User: The target is guanylate kinase from Dellaglioa: MQKRIFVITGAPGTGKTTIRDYLTEHFNAKKVITHTTRQPRDNEKNGRDYYFESNETFFNFHYLEHVEYDRHYYGSSREAIDVAWSDSENATIVLDTAGAITYSTELPKETVILYLCVSDTRILKDRLTKRGDTAKNRSLRLDSGEAKRDMELPTDLEGIAHIIINDDLNDAKKQINVLIASLDKG

The starting minibinder is: MEYSVEEVREMAREVAKRWREEARRRGLYAGAINKRLMGFLSLAALAIRTGDQELMKEAKEVYERLR

The predicted pose of the binder on its target:
């Protein structure tokens, strides 16, 4: 059986989590549960939202990528990918473009990169407004160095990433369906 | 005629460079907006991943129209 992991990346407001949920619902793609050392929030559950680790246990796993953010570690492990693949040929994960590059290097045969974008950056601004973001928060999210990095296809993903234009969600779904059908033909 | 994955990678690099240059010239930092160039890049990625000779032929034909 051929295992795949769909890595979804792109700028804020491009619909990454909506596309992940579509892959889960229509292609049986199991979400890769990532690890963190931060404490769970009241509505979070271990093994659903994250694997909640101590600083000691976090490094017991084999990470494809990990980062430190706000004094906590976050990472995706080979063990967590294997858990997702135990139930399906397809797994899925949302990553920034740096994480997507790492996956394409470490798991080149299994990794399918979906780079989500829009044809007009005003679409991103409008979507963040609908989520209730203030004008100040939208500017901070869209003008940050991290967001600017993800708004451009990295050179390391040229010829690797499959570009999905998400101006309209139904059209993005059709693009994904065509892509997966083409991958399944080969 | 057999088309190589390396030839299609080189085409993708060239088109991506044009896309970034166009975006910067127009003041569009994201660079994501030229649908013709994005369409080629997506076709190229699919051809490269699958090794499908018909997709590589199509990618080359689209690339020649973009030159």
């Amino acid at each position: 059986m051929q295992k795949r992991i769909f890595v979804i990346t792109g700028a804020p407001g491009t619909g990454k989590t909506t596309i992940r949920d579509y892959l889960t619902e229509h292609f049986n793609a199991k979400k890769v549960i990532t690890h963190t050392t931060r404490q769970p929030r009241d509505n979070e559950k271990n093994g659903r939202d994250y694997y909640f680790e101590s600083n000691e246990t976090f490094f017991n796993f084999h990470y494809l990528e990990h980062v430190e953010y706000d004094r906590h570690y976050y990472g995706s492990s080979r063990e967590a990918i294997d858990v997702a693949w135990s139930d399906s040929e397809n797994a899925t994960i949302v990553l920034d473009t740096a994480g997507a590059i790492t996956y394409s290097t470490e798991l080149p045969k299994e990794t399918v990169i979906l780079y989500l974008c829009v044809s007009d950056t005003r679409i991103l601004k409008d979507r963040l407004t609908k989520r209730g973001d203030t004008a100040k928060n939208r500017s901070l999210r869209l003008d940050s160095g991290e967001a600017k990095r993800d708004m451009e296809l990295p050179t390391d993903l040229e010829g690797i990433a499959h570009i999905i234009i998400n101006d309209d969600l139904n059209d993005a779904k059709k693009q994904i369906n065509v892509l997966i059908a083409s991958l399944d033909k080969g | 005629m057999e088309y190589s994955v390396e030839e299609v990678r080189e085409m993708a690099r060239e088109v991506a460079k044009r896309w970034r240059e166009e975006a910067r010239r127009r003041g569009l930092y994201a660079g994501a907006i030229n649908k013709r160039l994005m369409g080629f890049l997506s076709l190229a990625a699919l051809a490269i991943r699958t090794g499908d000779q018909e997709l590589m032929k199509e990618a080359k034909e689209v690339y020649e129209r973009l030159r």

Model: Every structure and outcome here is computed, and none is measured in an experiment.

User: Suppose the binder's Arg24 to Pro were present. Would it become a poorer binder?

Model: No, it is predicted to be about as good. Arg24, in helix 1, only grazes target Glu152, and proline makes no lasting contact. The pose shifts: binder Trp19 gains target Tyr115 and Cys117, binder Arg20 bonds to target Leu153's backbone, and binder Ile33 leaves target Ser119. The starting design remains the running best.

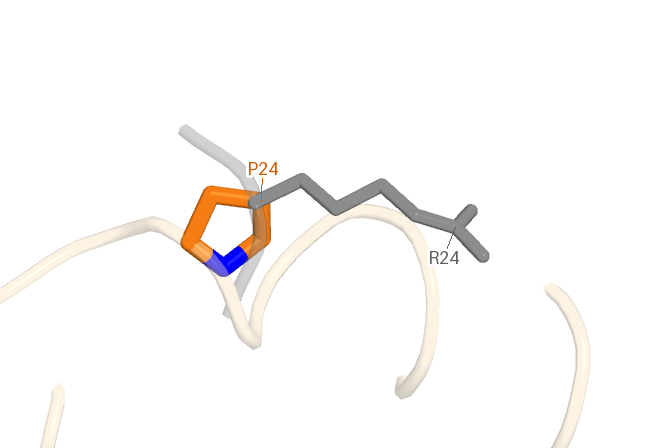
Arg24 to Pro, with the old binder overlaid on the new pose; old side chains are gray, new ones orange, and target residues, where drawn, blue. Throughout, dashed lines are the polar contacts of just the one model drawn; only those that persist from model to model count as bonds in the text.

User: Does Arg20 to Tyr reduce binding?

Model: Yes, predicted binding falls sharply. Arg20 rests against target Glu152 and forms a salt bridge with Glu158, whereas the mutant has no reliable placement. Neutral tyrosine probably cannot replace a positive charge beside these acidic residues.

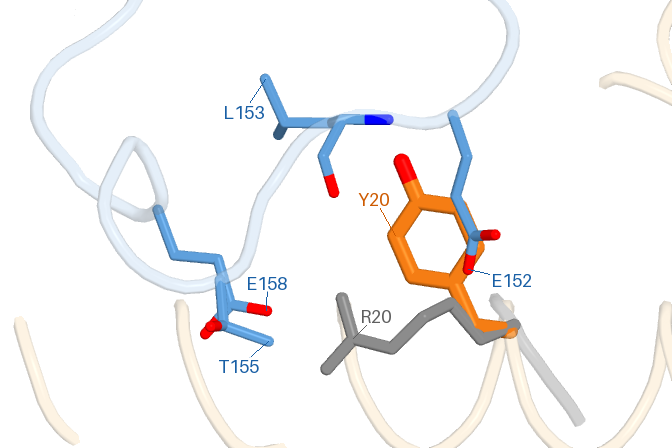
Arg20 to Tyr on the earlier pose, near target Glu152 and Glu158.

User: What do Arg20 to Leu and Thr50 to Trp do to affinity?

Model: They greatly reduce predicted affinity, leaving no convincing pose. Leucine cannot keep the salt bridge either, though tryptophan, replacing a threonine that just brushes target Leu183, may share the blame.

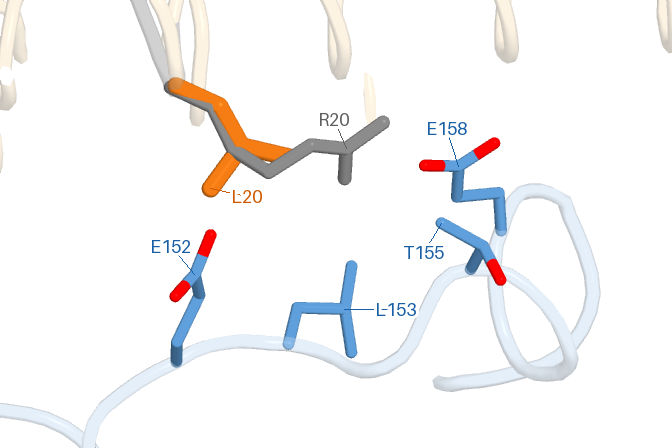
Arg20 to Leu on the earlier pose, near target Glu152 and Glu158.

User: Are Ala30 to Leu and Arg49 to Glu tolerated without loss of affinity?

Model: No, much of the predicted affinity is lost, and the placement becomes uncertain. Ala30 hardly reaches target Thr121, but Arg49 hydrogen-bonds to the backbone of target Lys109 and Thr111. Glutamate cannot donate those bonds, a plausible cause that this pair does not isolate.

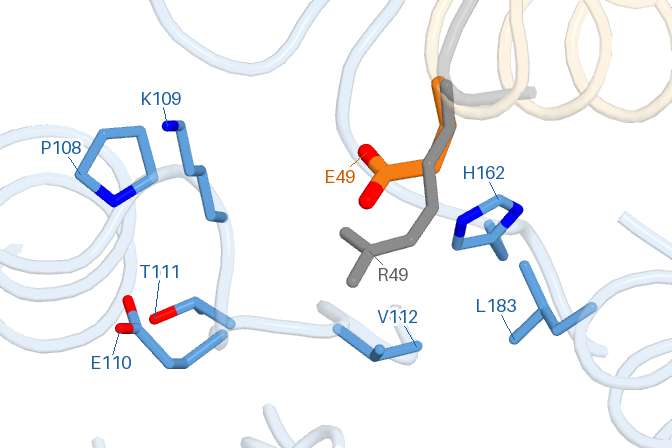
Arg49 to Glu on the earlier pose, near target Lys109, Thr111 and Leu183.

User: Suppose Ser42 to Asn were present. Would binding be poorer?

Model: No, it is predicted to be far better, and this mutant becomes the running best. At this helix 2 position, both residues lie against target Ile163 and hydrogen-bond to its backbone. The longer amide may meet that strand with better geometry, but the contacts do not clearly explain so large a gain. Binder Arg9 picks up target Ile160, while Trp19 and Ile33 lose packing and Lys35 loses its salt bridge to target Asp167.

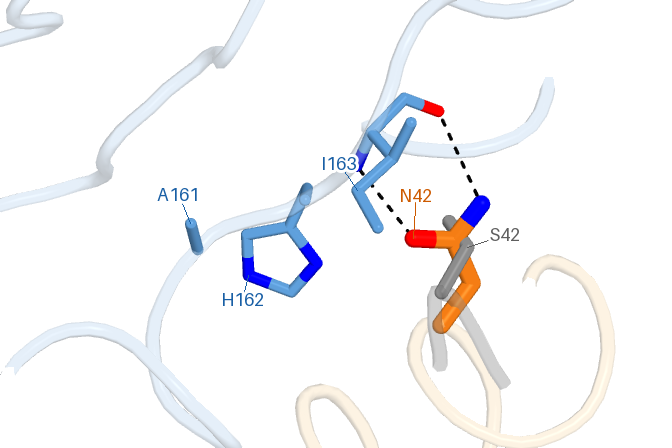
Ser42 to Asn beside target Ala161, His162 and Ile163.

User: Do Ala16 to Asn and Ala44 to Leu reduce binding?

Model: Yes, modelled binding drops steeply. Asn16 keeps alanine's contact with target Glu158 and adds a hydrogen bond, while position 44 still only skims target Gly159. Binder Arg20 gains a bond to target Leu153's backbone, and Arg49 leaves target Leu183. These small changes leave the drop unexplained.

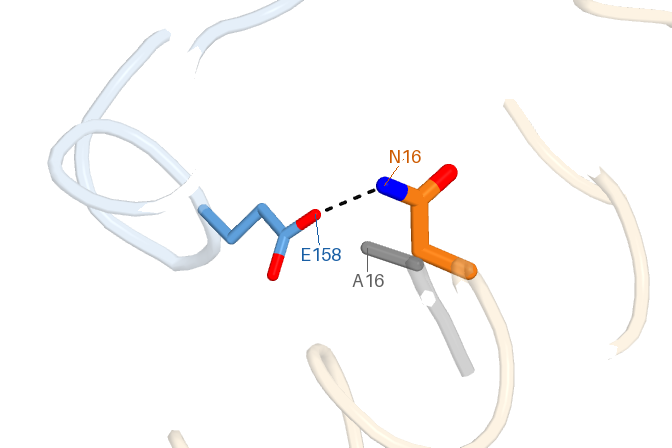
Ala16 to Asn beside target Glu158.

User: What do Lys35 to Leu and Leu37 to Tyr do to affinity?

Model: They raise predicted affinity, and both are carried forward. Neither old residue holds a steady contact in the running best; Leu35 now grazes target Ile165, and Tyr37 stays unengaged. The benefit may be indirect: binder Trp19 and Ile33 settle against target Ile163 and Ile165, respectively, and binder Tyr29 bonds to target Val118's backbone.

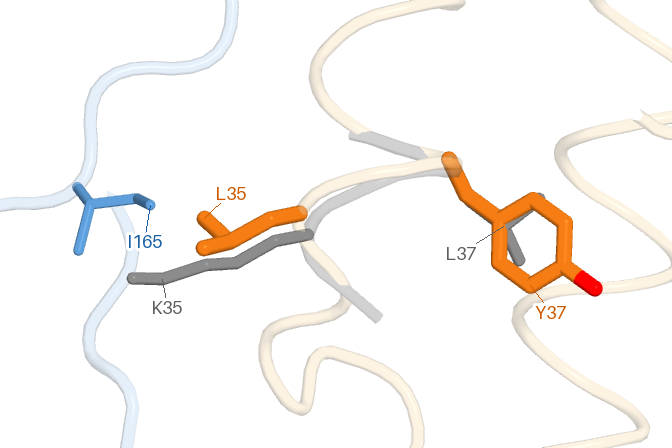
Lys35 to Leu and Leu37 to Tyr, with target Ile165.

User: Is Arg49 to Gln tolerated without loss of affinity?

Model: Yes, and predicted affinity even improves, making this the running best. Glutamine keeps the bond to target Thr111's backbone and the packing against Leu183, and trades the Lys109 bond for one to His162. Its shorter amide seems to suit this spot, even though binder Tyr29 loses its bond and Ala45 leaves target Gly159.

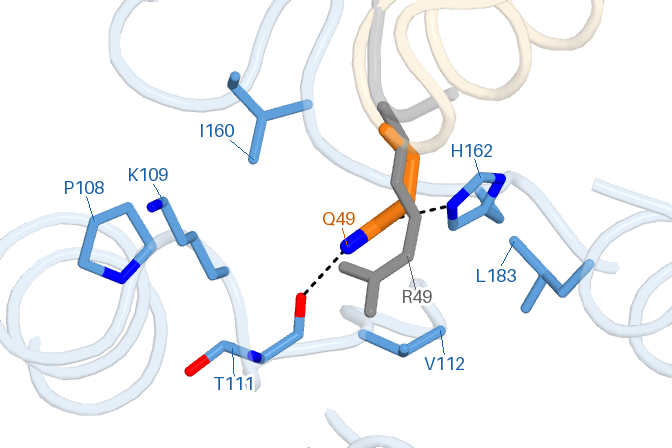
Arg49 to Gln among target Lys109, Thr111, His162 and Leu183.

User: Suppose Leu41 to Phe were present. Would the binder be poorer?

Model: Yes, it is predicted to be poorer, so leucine stays. Both side chains lean on target Ile163, and the contacts offer no explanation. The rigid ring may simply fit less well.

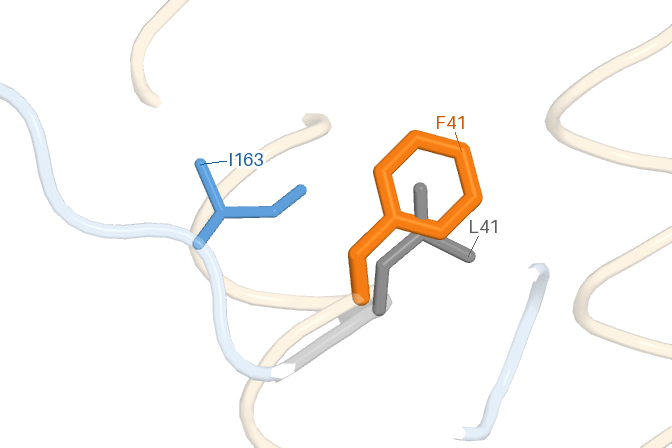
Leu41 to Phe beside target Ile163.

User: Does Ala45 to Ser reduce binding?

Model: No, predicted binding holds about level. Alanine sits against target Ile160 and His162; serine touches Gly159 and Ile160 and bonds to the backbone of Ile160 and Ala161. Those bonds may only repay the cost of burying a hydroxyl. The running best keeps alanine.

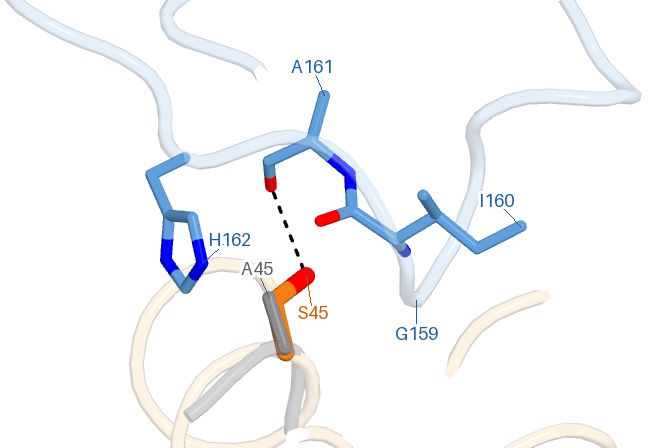
Ala45 to Ser beside target Gly159 through His162.

User: What does Asn42 to Ile do to affinity?

Model: It severely reduces predicted affinity, and no dependable pose emerges. Unlike serine and asparagine, isoleucine has no side-chain group to hydrogen-bond with target Ile163's backbone, which suggests that this bond anchors the helix.

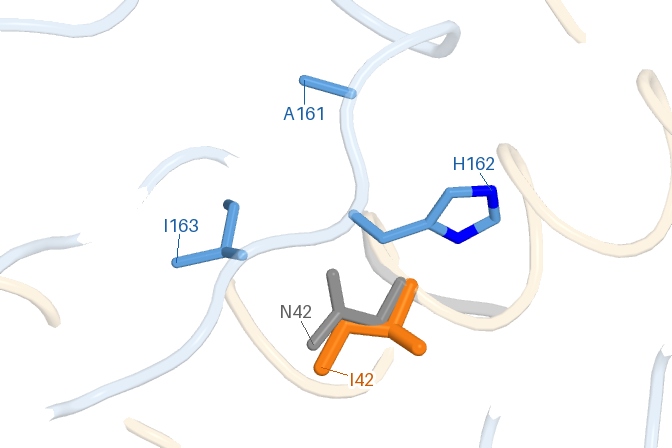
Asn42 to Ile on the earlier pose, near target His162 and Ile163.

User: Are Ala30 to Tyr and Gly31 to Phe tolerated without loss of affinity?

Model: Yes, computed affinity improves, and both loop substitutions join the running best. Position 30 exchanges packing against target Glu152 for a hydrogen bond to Leu153's backbone. Gly31 scarcely meets target Val118 and Met151, whereas Phe31 nestles against Tyr115, Cys117 and Ile163. Binder Ile33 loses target Ile165. Covering the hydrophobic patch with a ring plausibly helps, but neither substitution can be credited alone.

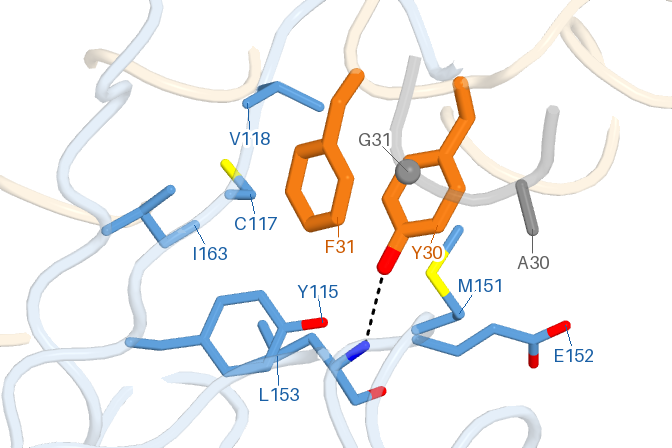
Ala30 to Tyr and Gly31 to Phe, with target Tyr115, Cys117, Leu153 and Ile163.

User: Suppose Ala45 to Val and Leu46 to Ser were present. Would binding be poorer?

Model: Yes, it is predicted to be far poorer. Valine extends alanine's contacts across target Gly159 through His162, while Ser46 swaps leucine's packing against target Ser182 and Leu183 for a bond to Ser182. Despite new packing elsewhere, binder Arg9 loses target Ile160 and its backbone bonds to Asp156 and Glu158. Crowding at 45 or lost hydrophobic cover at 46 could be responsible.

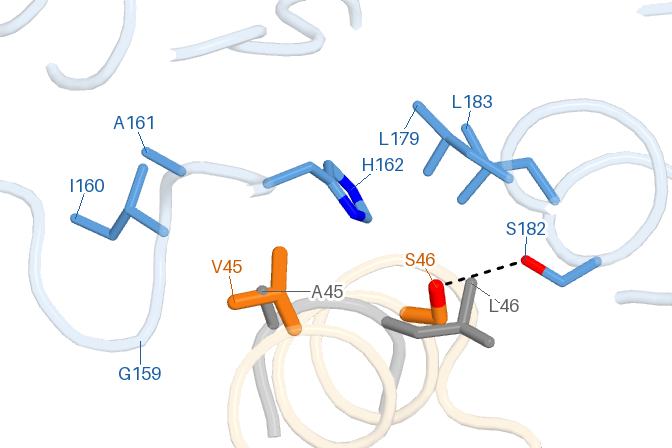
Ala45 to Val and Leu46 to Ser, with target Ile160, His162, Ser182 and Leu183.

User: Do Arg9 to Leu and Glu58 to Lys reduce binding?

Model: Yes, expected binding falls greatly, with no trustworthy pose. Glu58, in helix 3, has no stable target contact, so the likelier cause is that leucine cannot make Arg9's bonds to the backbone of target Asp156 and Glu158.

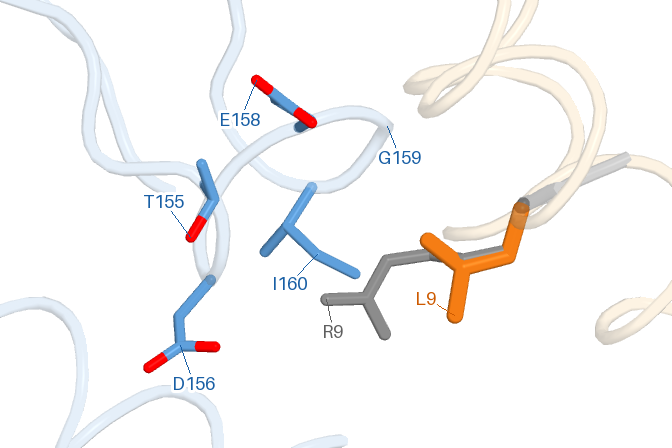
Arg9 to Leu on the earlier pose, near target Asp156, Glu158 and Ile160.

User: What do Arg20 to Thr and Gln49 to Trp do to affinity?

Model: They cut predicted affinity heavily and leave the placement unresolved. The mutant gives up both the charge that pairs with target Glu158 and the amide that bonds to target Thr111 and His162. Either loss could matter.

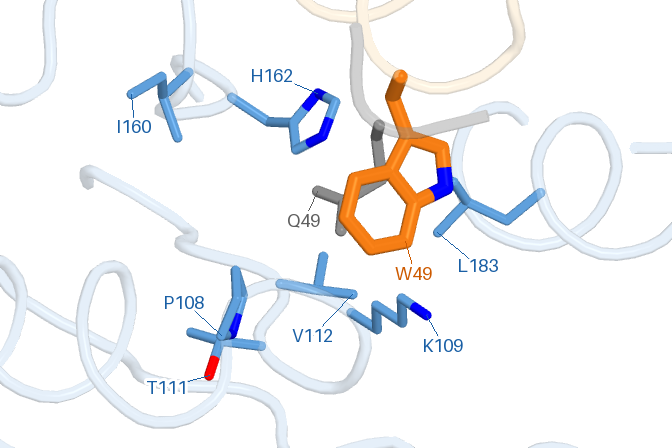
Gln49 to Trp near target Thr111, Val112, His162 and Leu183.

User: Are Leu41 to Ile and Ala45 to Arg tolerated without loss of affinity?

Model: No, the predicted loss is large, and the mutant cannot be placed with confidence. Arginine is probably too big for alanine's space against target Ile160 and His162, although isoleucine's different branching could also disturb the contact with target Ile163.

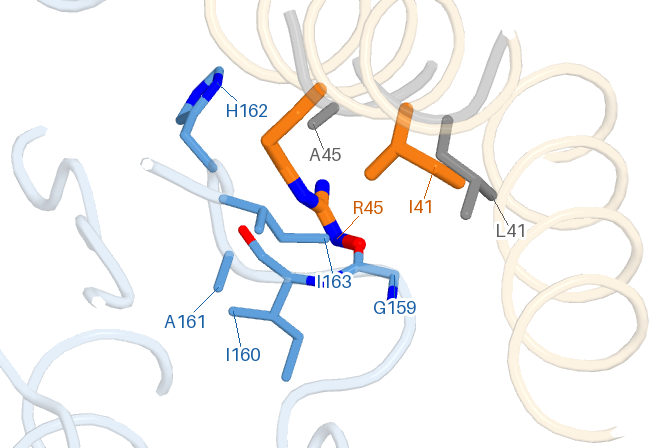
Leu41 to Ile and Ala45 to Arg, with target Gly159 through Ile163.

User: Suppose Arg20 to Trp and Ala44 to Ser were present. Would the binder be poorer?

Model: Yes, it is predicted to be much poorer. Tryptophan lies against target Glu152 and Leu153 but forfeits the Glu158 salt bridge, and binder Tyr30 trades its hydrogen bond for packing against target Cys117 and Val118. Position 44 still only brushes target Gly159, so the missing charge is again the main suspect.

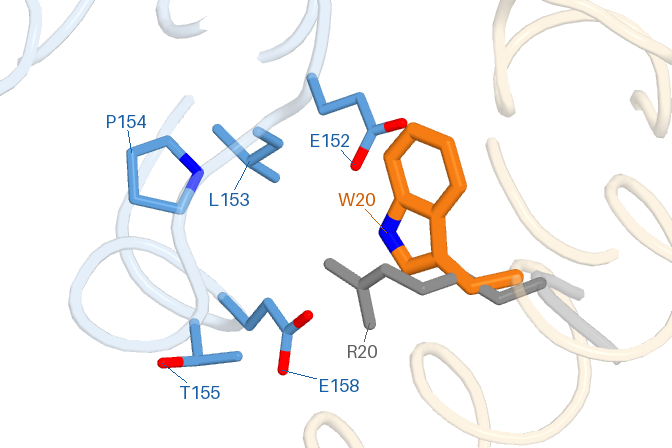
Arg20 to Trp near target Glu152, Leu153 and Glu158.

User: Which design is best overall?

Model: It combines Ala30 to Tyr, Gly31 to Phe, Lys35 to Leu, Leu37 to Tyr, Ser42 to Asn and Arg49 to Gln. It is predicted to bind far better than the start, with a confidently modelled interface.

Its sequence is: MEYSVEEVREMAREVAKRWREEARRRGLYYFAINLRYMGFLNLAALAIQTGDQELMKEAKEVYERLR

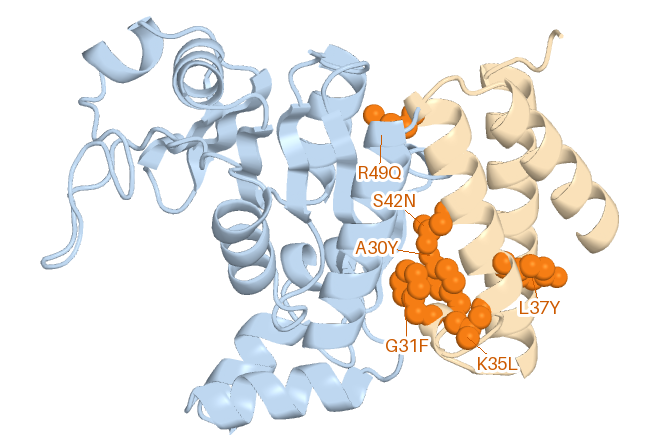
The final complex, with the target pale blue, the binder pale orange, and side chains that differ from the start as orange spheres.

User: What does this target want from a binder?

Model: The predictions favor two amides on binder helix 2: Asn42 bonding to target Ile163's backbone, and Gln49 bonding to target Thr111 and His162. Around them belong a small residue at 45 and nonpolar packing from Met38, Leu41, Leu46 and Ile48. On helix 1, they favor arginines at 9 and 20, facing the target's acidic stretch around Glu158. In the binder's loop, Tyr30 and Phe31 are favored as a pair, reaching target Leu153's backbone and the patch of Tyr115, Cys117 and Ile163.

The predictions argue against losing the charge at 20, a nonpolar residue at 42, and phenylalanine at 41. With less certainty, because the substitutions come in pairs, they also discourage leucine at 9, bulk at 45, serine at 46, glutamate or tryptophan at 49, and enlarging Ala16 and Ala44 together.